# Reading a nanobody interface on a glutaredoxin domain

The target is a glutaredoxin domain-containing protein from Euplotes crassus, and the binder is a 121-residue nanobody.

Target sequence: MGCTFSQDSSGSPSKGMMKSSVDELIDTNPVMIFSKSYCPFCNKAKQLLSKLNVRYKSIELDQVREGTRMQSLLRAKSGQSTVPNIYINKQHIGGSDDLERKFHTKELHALLDQAGVSHS

Starting design: QVQLQESGGGLEQPGGSLRLSCATSGVGSNLLAIGWYRQAPGKQRELVATFFGGVRIKYADFVEGRFTISRDNAKNTVYLQMNGLRPEDTAVYYCHAFVMVPGRRDYADYWGQGTQVTVSS

In silico complex, binder last:
Amino acid sequence: MGCTFSQDSSGSPSKGMMKSSVDELIDTNPVMIFSKSYCPFCNKAKQLLSKLNVRYKSIELDQVREGTRMQSLLRAKSGQSTVPNIYINKQHIGGSDDLERKFHTKELHALLDQAGVSHS
Amino acid sequence: QVQLQESGGGLEQPGGSLRLSCATSGVGSNLLAIGWYRQAPGKQRELVATFFGGVRIKYADFVEGRFTISRDNAKNTVYLQMNGLRPEDTAVYYCHAFVMVPGRRDYADYWGQGTQVTVSS
């Protein structure tokens, strides 16, 4: 006789079409930075994009109520548990070092062009 | 290897006091922030108090002067003195460190296993 369990009462995390707040931010912002306000390398990443006249959205995970949950969702989505955590055109770029590497190899310019994002 | 171990939780009466301790190792000079978060059942993990950028301190608004964060660098230990405890303070309290990843220009969060604080209603 197999165990007859009452159905788990917890909602399924795969509720079909519902988007998390992380997914909405990535989907609606061509350049998106998940950041913490006192993080030096988060600021360095922002400075690079500003130097290129790139319009970006950032959210400071240390200053929003849902920040810890968002960071957990980012880890599950991207495999990255660190900040900065950067997305361009819905693609995971990585952290500060990844952004700078793509800048120096001109890959960043190509990504911004593909995203339709104005830049210097 | 970053390791954080909390202790000092327990059951207390309203108005009572507890002192939480967090023994740290492996953080070295890469530490940008260290402190305390808490999580009550069914709620999001939230900041309680943290050191950041050296000696600066931030407390959550709900602390209302009742808790004090301190540290003893010789013992690599961070403390949370909790006075005026309320039933709403019932939660698992986690030690938290925000540390630069060696060889990368990224910061990672590290957490202890947590210590339960229960304040009777």

The starting design leans mainly on its CDR3 loop. Binder Phe98, Met100 and Tyr107 cover the target's Tyr38-to-Phe41 stretch, while binder Arg105 and Asp109 form salt bridges on either side. CDR1 and CDR2 rest against target Tyr38, and the framework meets the target around Thr68.

Every structure here is a prediction, and every verdict on binding is computed from those structures, not measured. Residues are numbered sequentially along each chain, not by an antibody scheme. Each candidate is compared with the working design, the best so far.

## CDR3 and the target's charged residues

Binder Asp109 forms a salt bridge with target Lys36 and a hydrogen bond with target Gln71. What does D109P do?

Prediction: the mutation is beneficial, and Pro109 enters the working design. Proline only grazes target Gln71 and Ser81, so contacts do not explain the gain. Its ring may help by stiffening the loop.

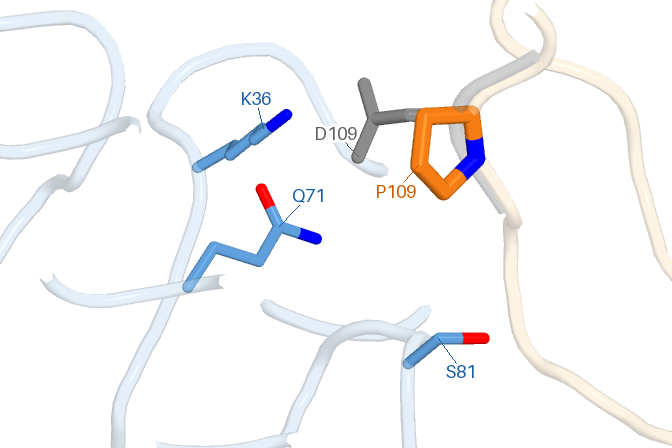
D109P beside target Lys36, Gln71 and Ser81, with the old side chain gray, the new one orange and target residues blue. The close-ups each come from a single predicted structure, whose polar contacts are dashed; a bond that most other predictions lack is treated as absent in the text.

Binder Met100 rests on target Phe41. Binder Arg105 also touches that ring and pairs with target Asp97 and Glu100. How do M100R and R105M fare together?

Prediction: affinity falls sharply, and the pair is dropped. No reliable binding position emerges, and this candidate cannot separate the two mutations.

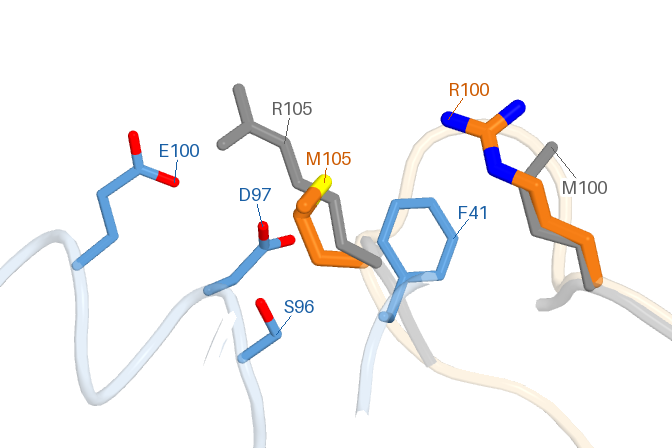
M100R and R105M, laid onto the earlier pose, near target Phe41, Asp97 and Glu100.

Binder Asp106 hydrogen-bonds to target Thr82 and the backbone of target Ser96. What if D106M accompanies M100R and R105M?

Prediction: this is a much poorer binder, again with no dependable pose. A methionine at 106 does not rescue the pair in this setting.

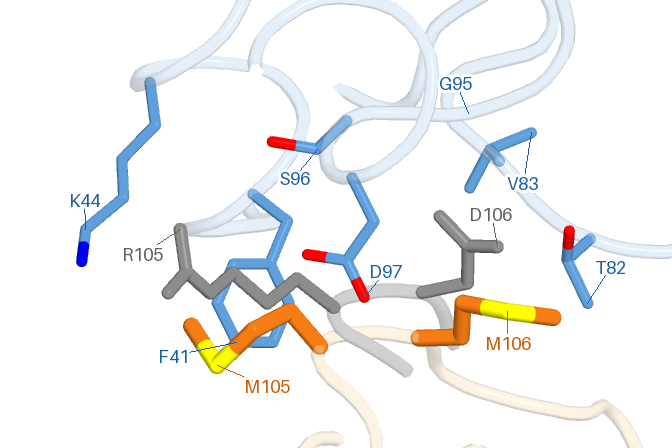
R105M and D106M, laid onto the earlier pose, near target Phe41, Thr82 and Asp97.

What about R105M alone, replacing the arginine that meets target Phe41, Asp97 and Glu100?

Prediction: the effect is strongly negative, and the model cannot place the binder with confidence. Methionine cannot form salt bridges, which this version of the interface may depend on.

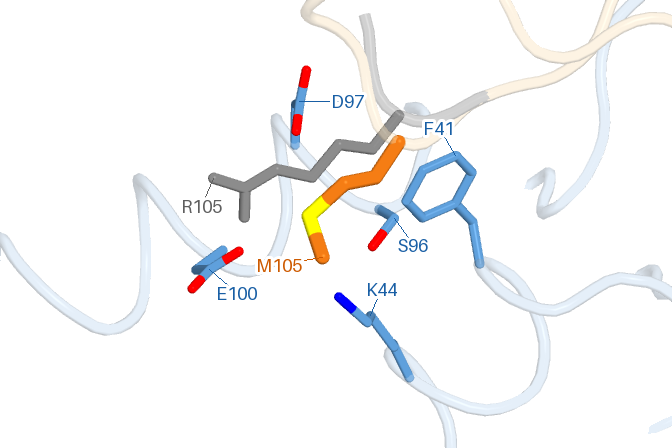
R105M, laid onto the earlier pose, among target Phe41, Lys44, Asp97 and Glu100.

And M100R alone, replacing the methionine on target Phe41?

Prediction: it is highly deleterious, leaving the pose uncertain. Each half of the pair is therefore costly in this working design, which stays unchanged.

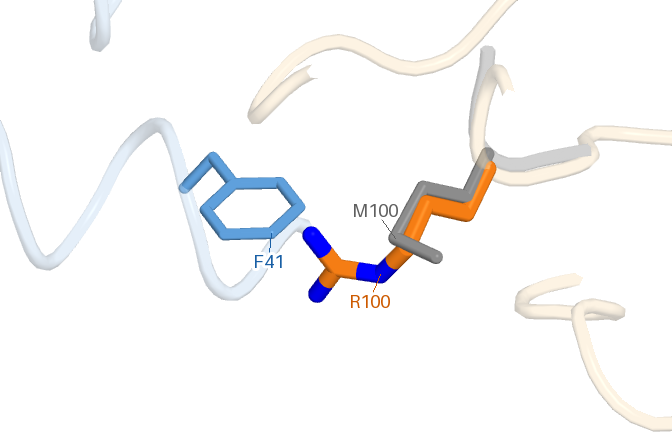
M100R, laid onto the earlier pose, next to target Phe41.

Binder Val55 in CDR2 has no steady target contact, Asp106 bonds to target Thr82 and Ser96, and Pro109 skims target Gln71 and Ser81. What follows from V55G, D106M and P109D?

Prediction: affinity rises, and all three are carried forward. Asp109 recovers its bonds to target Lys36 and Gln71. Met106 lies against target Thr82 without hydrogen bonds, and Gly55 makes no lasting contact. Binder Arg104 takes over the salt bridge to target Asp97 from Arg105, whose backbone now bonds to that of target Ser96. The loop seems to resettle, but no single mutation can be credited.

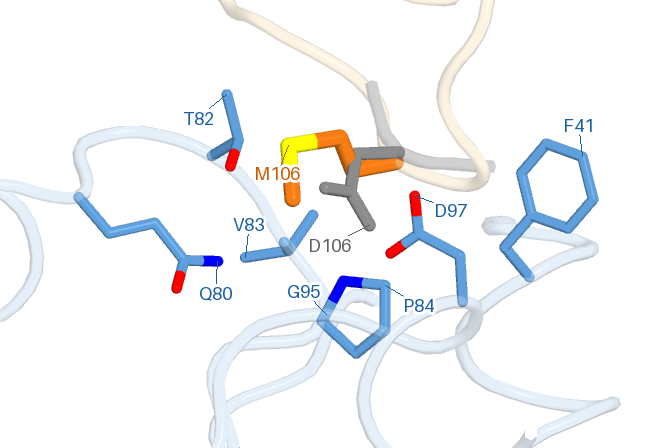
D106M near target Thr82, Val83, Gly95 and Asp97.

## Around target Tyr38 and Phe41

Binder Phe98 nestles against target Lys36, Tyr38, Cys39 and Val83. How does F98T change things?

Prediction: the result is a far poorer binder with no trustworthy pose, so Phe98 stays. Small, polar threonine probably cannot fill the space the ring occupies.

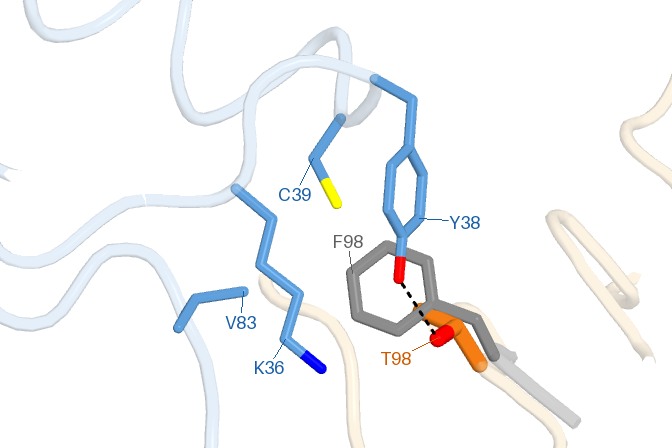
F98T, laid onto the earlier pose, facing target Lys36, Tyr38, Cys39 and Val83.

Binder Phe52 in CDR2 leans on target Tyr38, and Met106 on target Thr82. What is the effect of F52R with M106D?

Prediction: the effect is positive, and both join the working design. Arg52 still contacts target Tyr38 and adds a salt bridge to target Asp62. Asp106 regains its hydrogen bonds, while binder Arg104 loses its bridge to target Asp97. Arginine plausibly suits position 52 by offering both a long stem and a charged tip, though its share of the gain is not isolated.

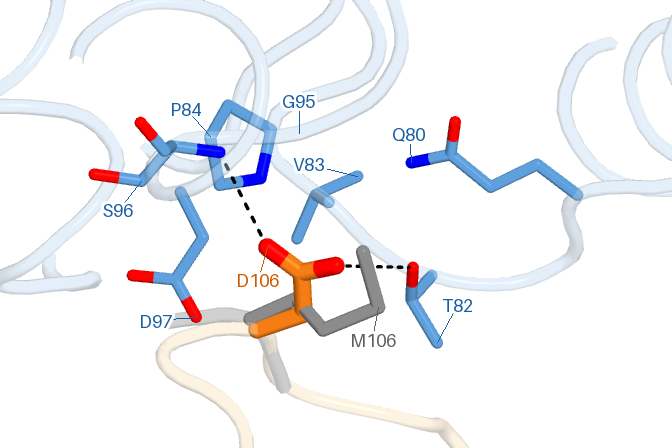
M106D beside target Thr82, Gly95 and Ser96.

Binder Arg105 touches target Phe41 and Asp97, and Asp109 bonds to target Lys36 and Gln71. Where do R105Y and D109E lead?

Prediction: affinity drops steeply, and neither is kept. With no reliable pose, the tyrosine's bulk and the glutamate's extra length are both possible causes.

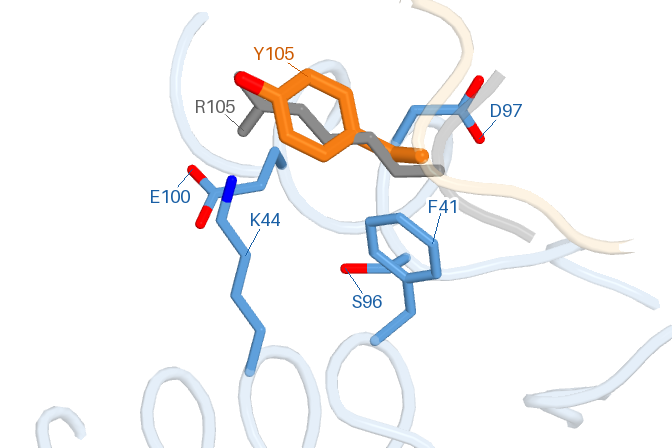
R105Y, laid onto the earlier pose, among target Phe41, Lys44, Asp97 and Glu100.

Binder Met100 still sits on target Phe41. What does M100R do in the present working design?

Prediction: this time it is beneficial, and it is adopted. Arg100 keeps the contact with target Phe41, a ring that can favor a nearby positive charge. The contacts do not explain the reversal, but the binder now has Arg52, Gly55 and Asp109, so the effect appears to depend on its other residues.

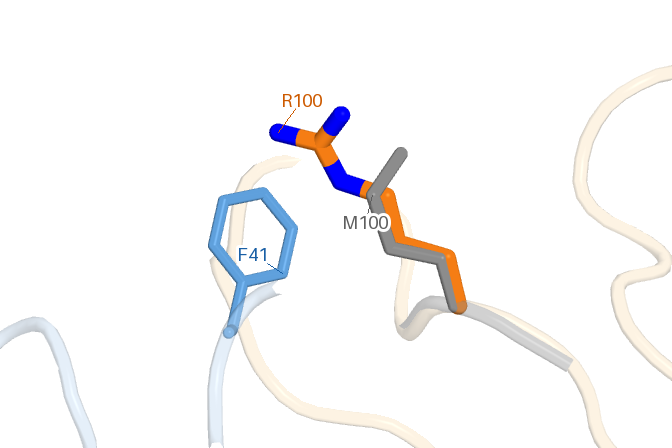
M100R against target Phe41.

Binder Phe98 lies between target Tyr38 and Val83, Arg100 touches target Phe41, and Asp109 pairs with target Lys36. How do F98W, R100M and D109W perform?

Prediction: the trio is strongly deleterious and is discarded, with no convincing pose. Two tryptophans may crowd the area around target Lys36, though the candidate also removes a salt bridge and undoes the previous gain.

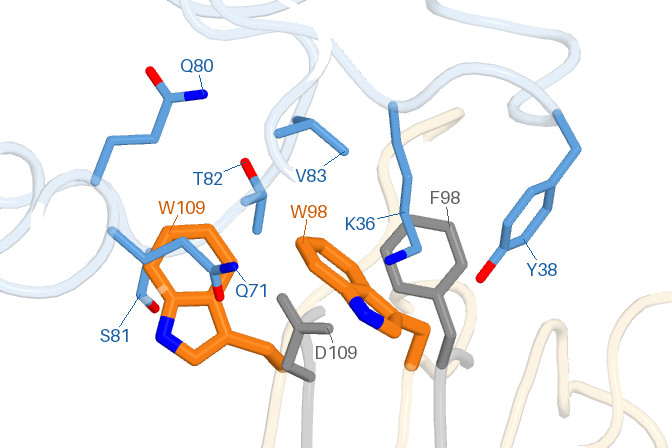
F98W and D109W, laid onto the earlier pose, near target Lys36, Tyr38, Gln71 and Val83.

## The two flanks of CDR3

Binder Arg105 currently forms salt bridges with target Asp97 and Glu100, and Asp106 hydrogen-bonds to target Thr82 and Ser96. What comes of R105M with D106M?

Prediction: this is a better binder, and it becomes the working design. Met105 spreads across target Phe41, Lys44, Ser96, Asp97 and Glu100, with its backbone bonding to Ser96 and Asp97. Met106 rests on target Thr82, and binder Arg104 pairs with target Asp97. Flexible methionine may fit this surface while its neighbor supplies the charge. The same residues at 100, 105 and 106 fared very badly before Arg52, Gly55 and Asp109 were present, so context again seems decisive.

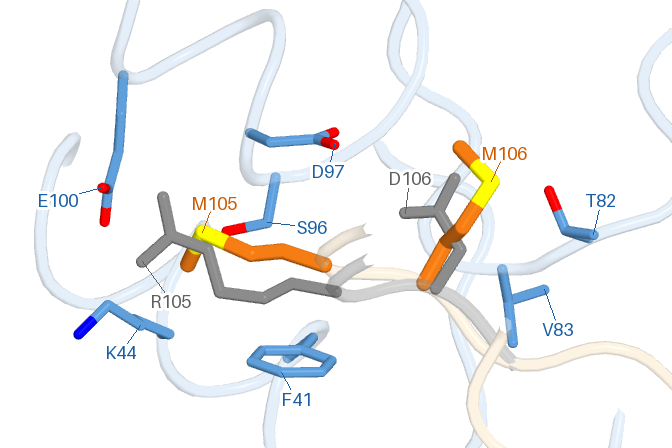
R105M and D106M against target Phe41, Lys44, Thr82, Ser96, Asp97 and Glu100.

Binder Asp109 holds target Lys36 and Gln71. What does D109E do by itself?

Prediction: the effect is strongly negative, so aspartate stays. Glutamate makes the same salt bridge and hydrogen bond, leaving the loss unexplained by contacts. Its extra carbon may strain the local fit.

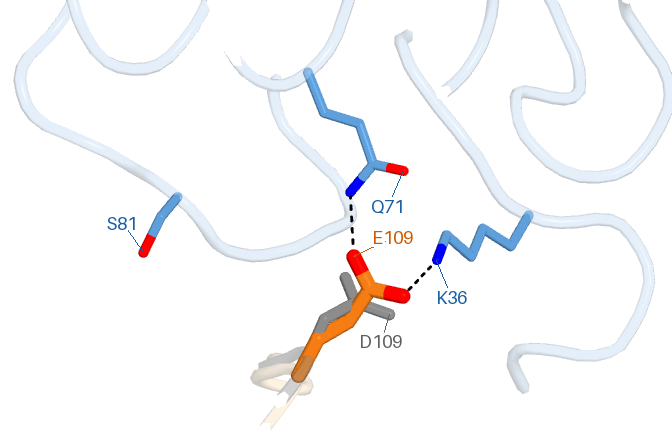
D109E beside target Lys36, Gln71 and Ser81.

## CDR1, CDR2 and their CDR3 neighbors

Binder Leu32 in CDR1 touches target Pro40. Binder Tyr107 covers target Cys39, Pro40 and Phe41 and shares a backbone hydrogen bond with target Val83. What happens with L32N and Y107N?

Prediction: affinity falls a long way, and both are rejected. Asn32 hardly reaches target Pro40, and Asn107 retains only the backbone bond. Lost nonpolar packing is the likely cost, although it cannot be divided between the two.

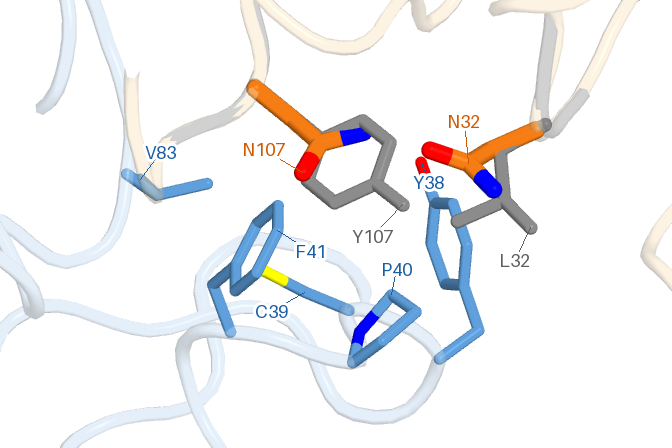
L32N and Y107N near target Tyr38, Cys39, Pro40, Phe41 and Val83.

What if binder Leu32, resting on target Pro40, is changed by L32P?

Prediction: the mutation is about neutral, and the working design keeps leucine. Pro32 contacts both target Tyr38 and Pro40, but binder Arg52 loses its bridge to target Asp62 and binder Tyr107 slips off target Cys39. These changes may cancel out.

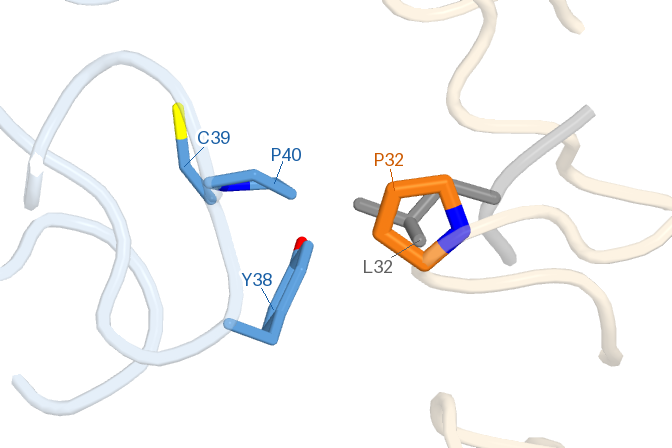
L32P next to target Tyr38, Cys39 and Pro40.

Binder Arg52 meets target Tyr38 and Asp62, Val101 brushes target Thr82, and Asp109 bonds to target Lys36 and Gln71. How do R52D, V101I and D109R fare?

Prediction: they make a much poorer binder and are not retained. The nanobody adopts a different pose in which none of the three steadily touches the target. In the old pose, both charge reversals would bring like charges together, a probable reason for the shift.

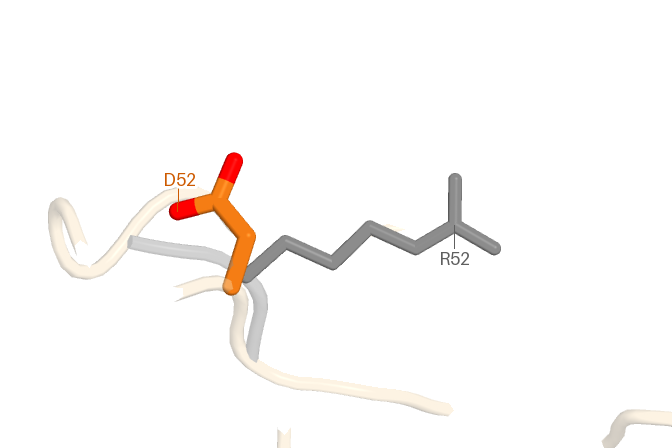
R52D, with the old binder laid onto the new pose and no target residue close enough to draw.

Starting again from binder Leu32 on target Pro40 and Asp109 bonded to target Lys36 and Gln71, what do L32Y and D109P give?

Prediction: the pair is severely deleterious, yields no credible pose and is set aside. Pro109 helped the starting design, so either tyrosine fits badly at 32 or the remodelled loop now relies on the aspartate.

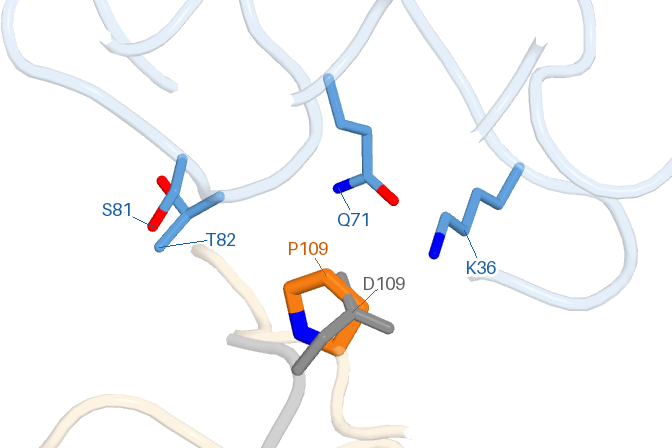
L32Y is paired with D109P, the mutation shown here laid onto the earlier pose near target Lys36, Gln71, Ser81 and Thr82.

## The whole interface

The best design overall carries F52R, V55G, M100R, R105M and D106M. It is predicted to bind far better than the starting design, and its interface is modelled with confidence.

Final design: QVQLQESGGGLEQPGGSLRLSCATSGVGSNLLAIGWYRQAPGKQRELVATFRGGGRIKYADFVEGRFTISRDNAKNTVYLQMNGLRPEDTAVYYCHAFVRVPGRMMYADYWGQGTQVTVSS

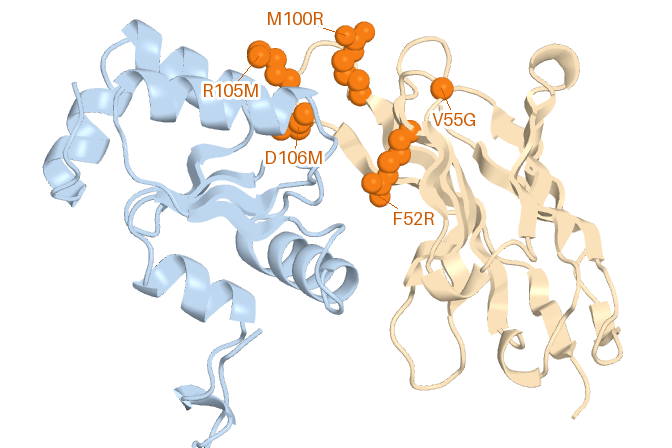
The final complex, with the target pale blue, the binder pale orange and side chains that differ from the start as orange spheres.

The predictions favor a nonpolar core over the target's Tyr38-to-Phe41 stretch: phenylalanine at binder position 98, tyrosine at 107 with its backbone bonded to target Val83, and leucine or proline at 32.

Around that core, they favor well-placed charges. Binder Arg52 reaches target Asp62, Arg104 pairs with target Asp97 and Asp98, and the short Asp109 meets target Lys36 and Gln71. With Arg52, Gly55 and Asp109 in place, they also favor Arg100 on target Phe41, then methionines at 105 and 106 along target Ser96, Asp97 and Thr82.

They disfavor threonine at 98 and glutamate at 109, as well as combinations that put small polar residues in the core, add bulky rings near target Lys36, or reverse the charges at 52 and 109. Mutations at 100 and 105 need retesting whenever the rest of the binder changes, because their predicted effects can flip.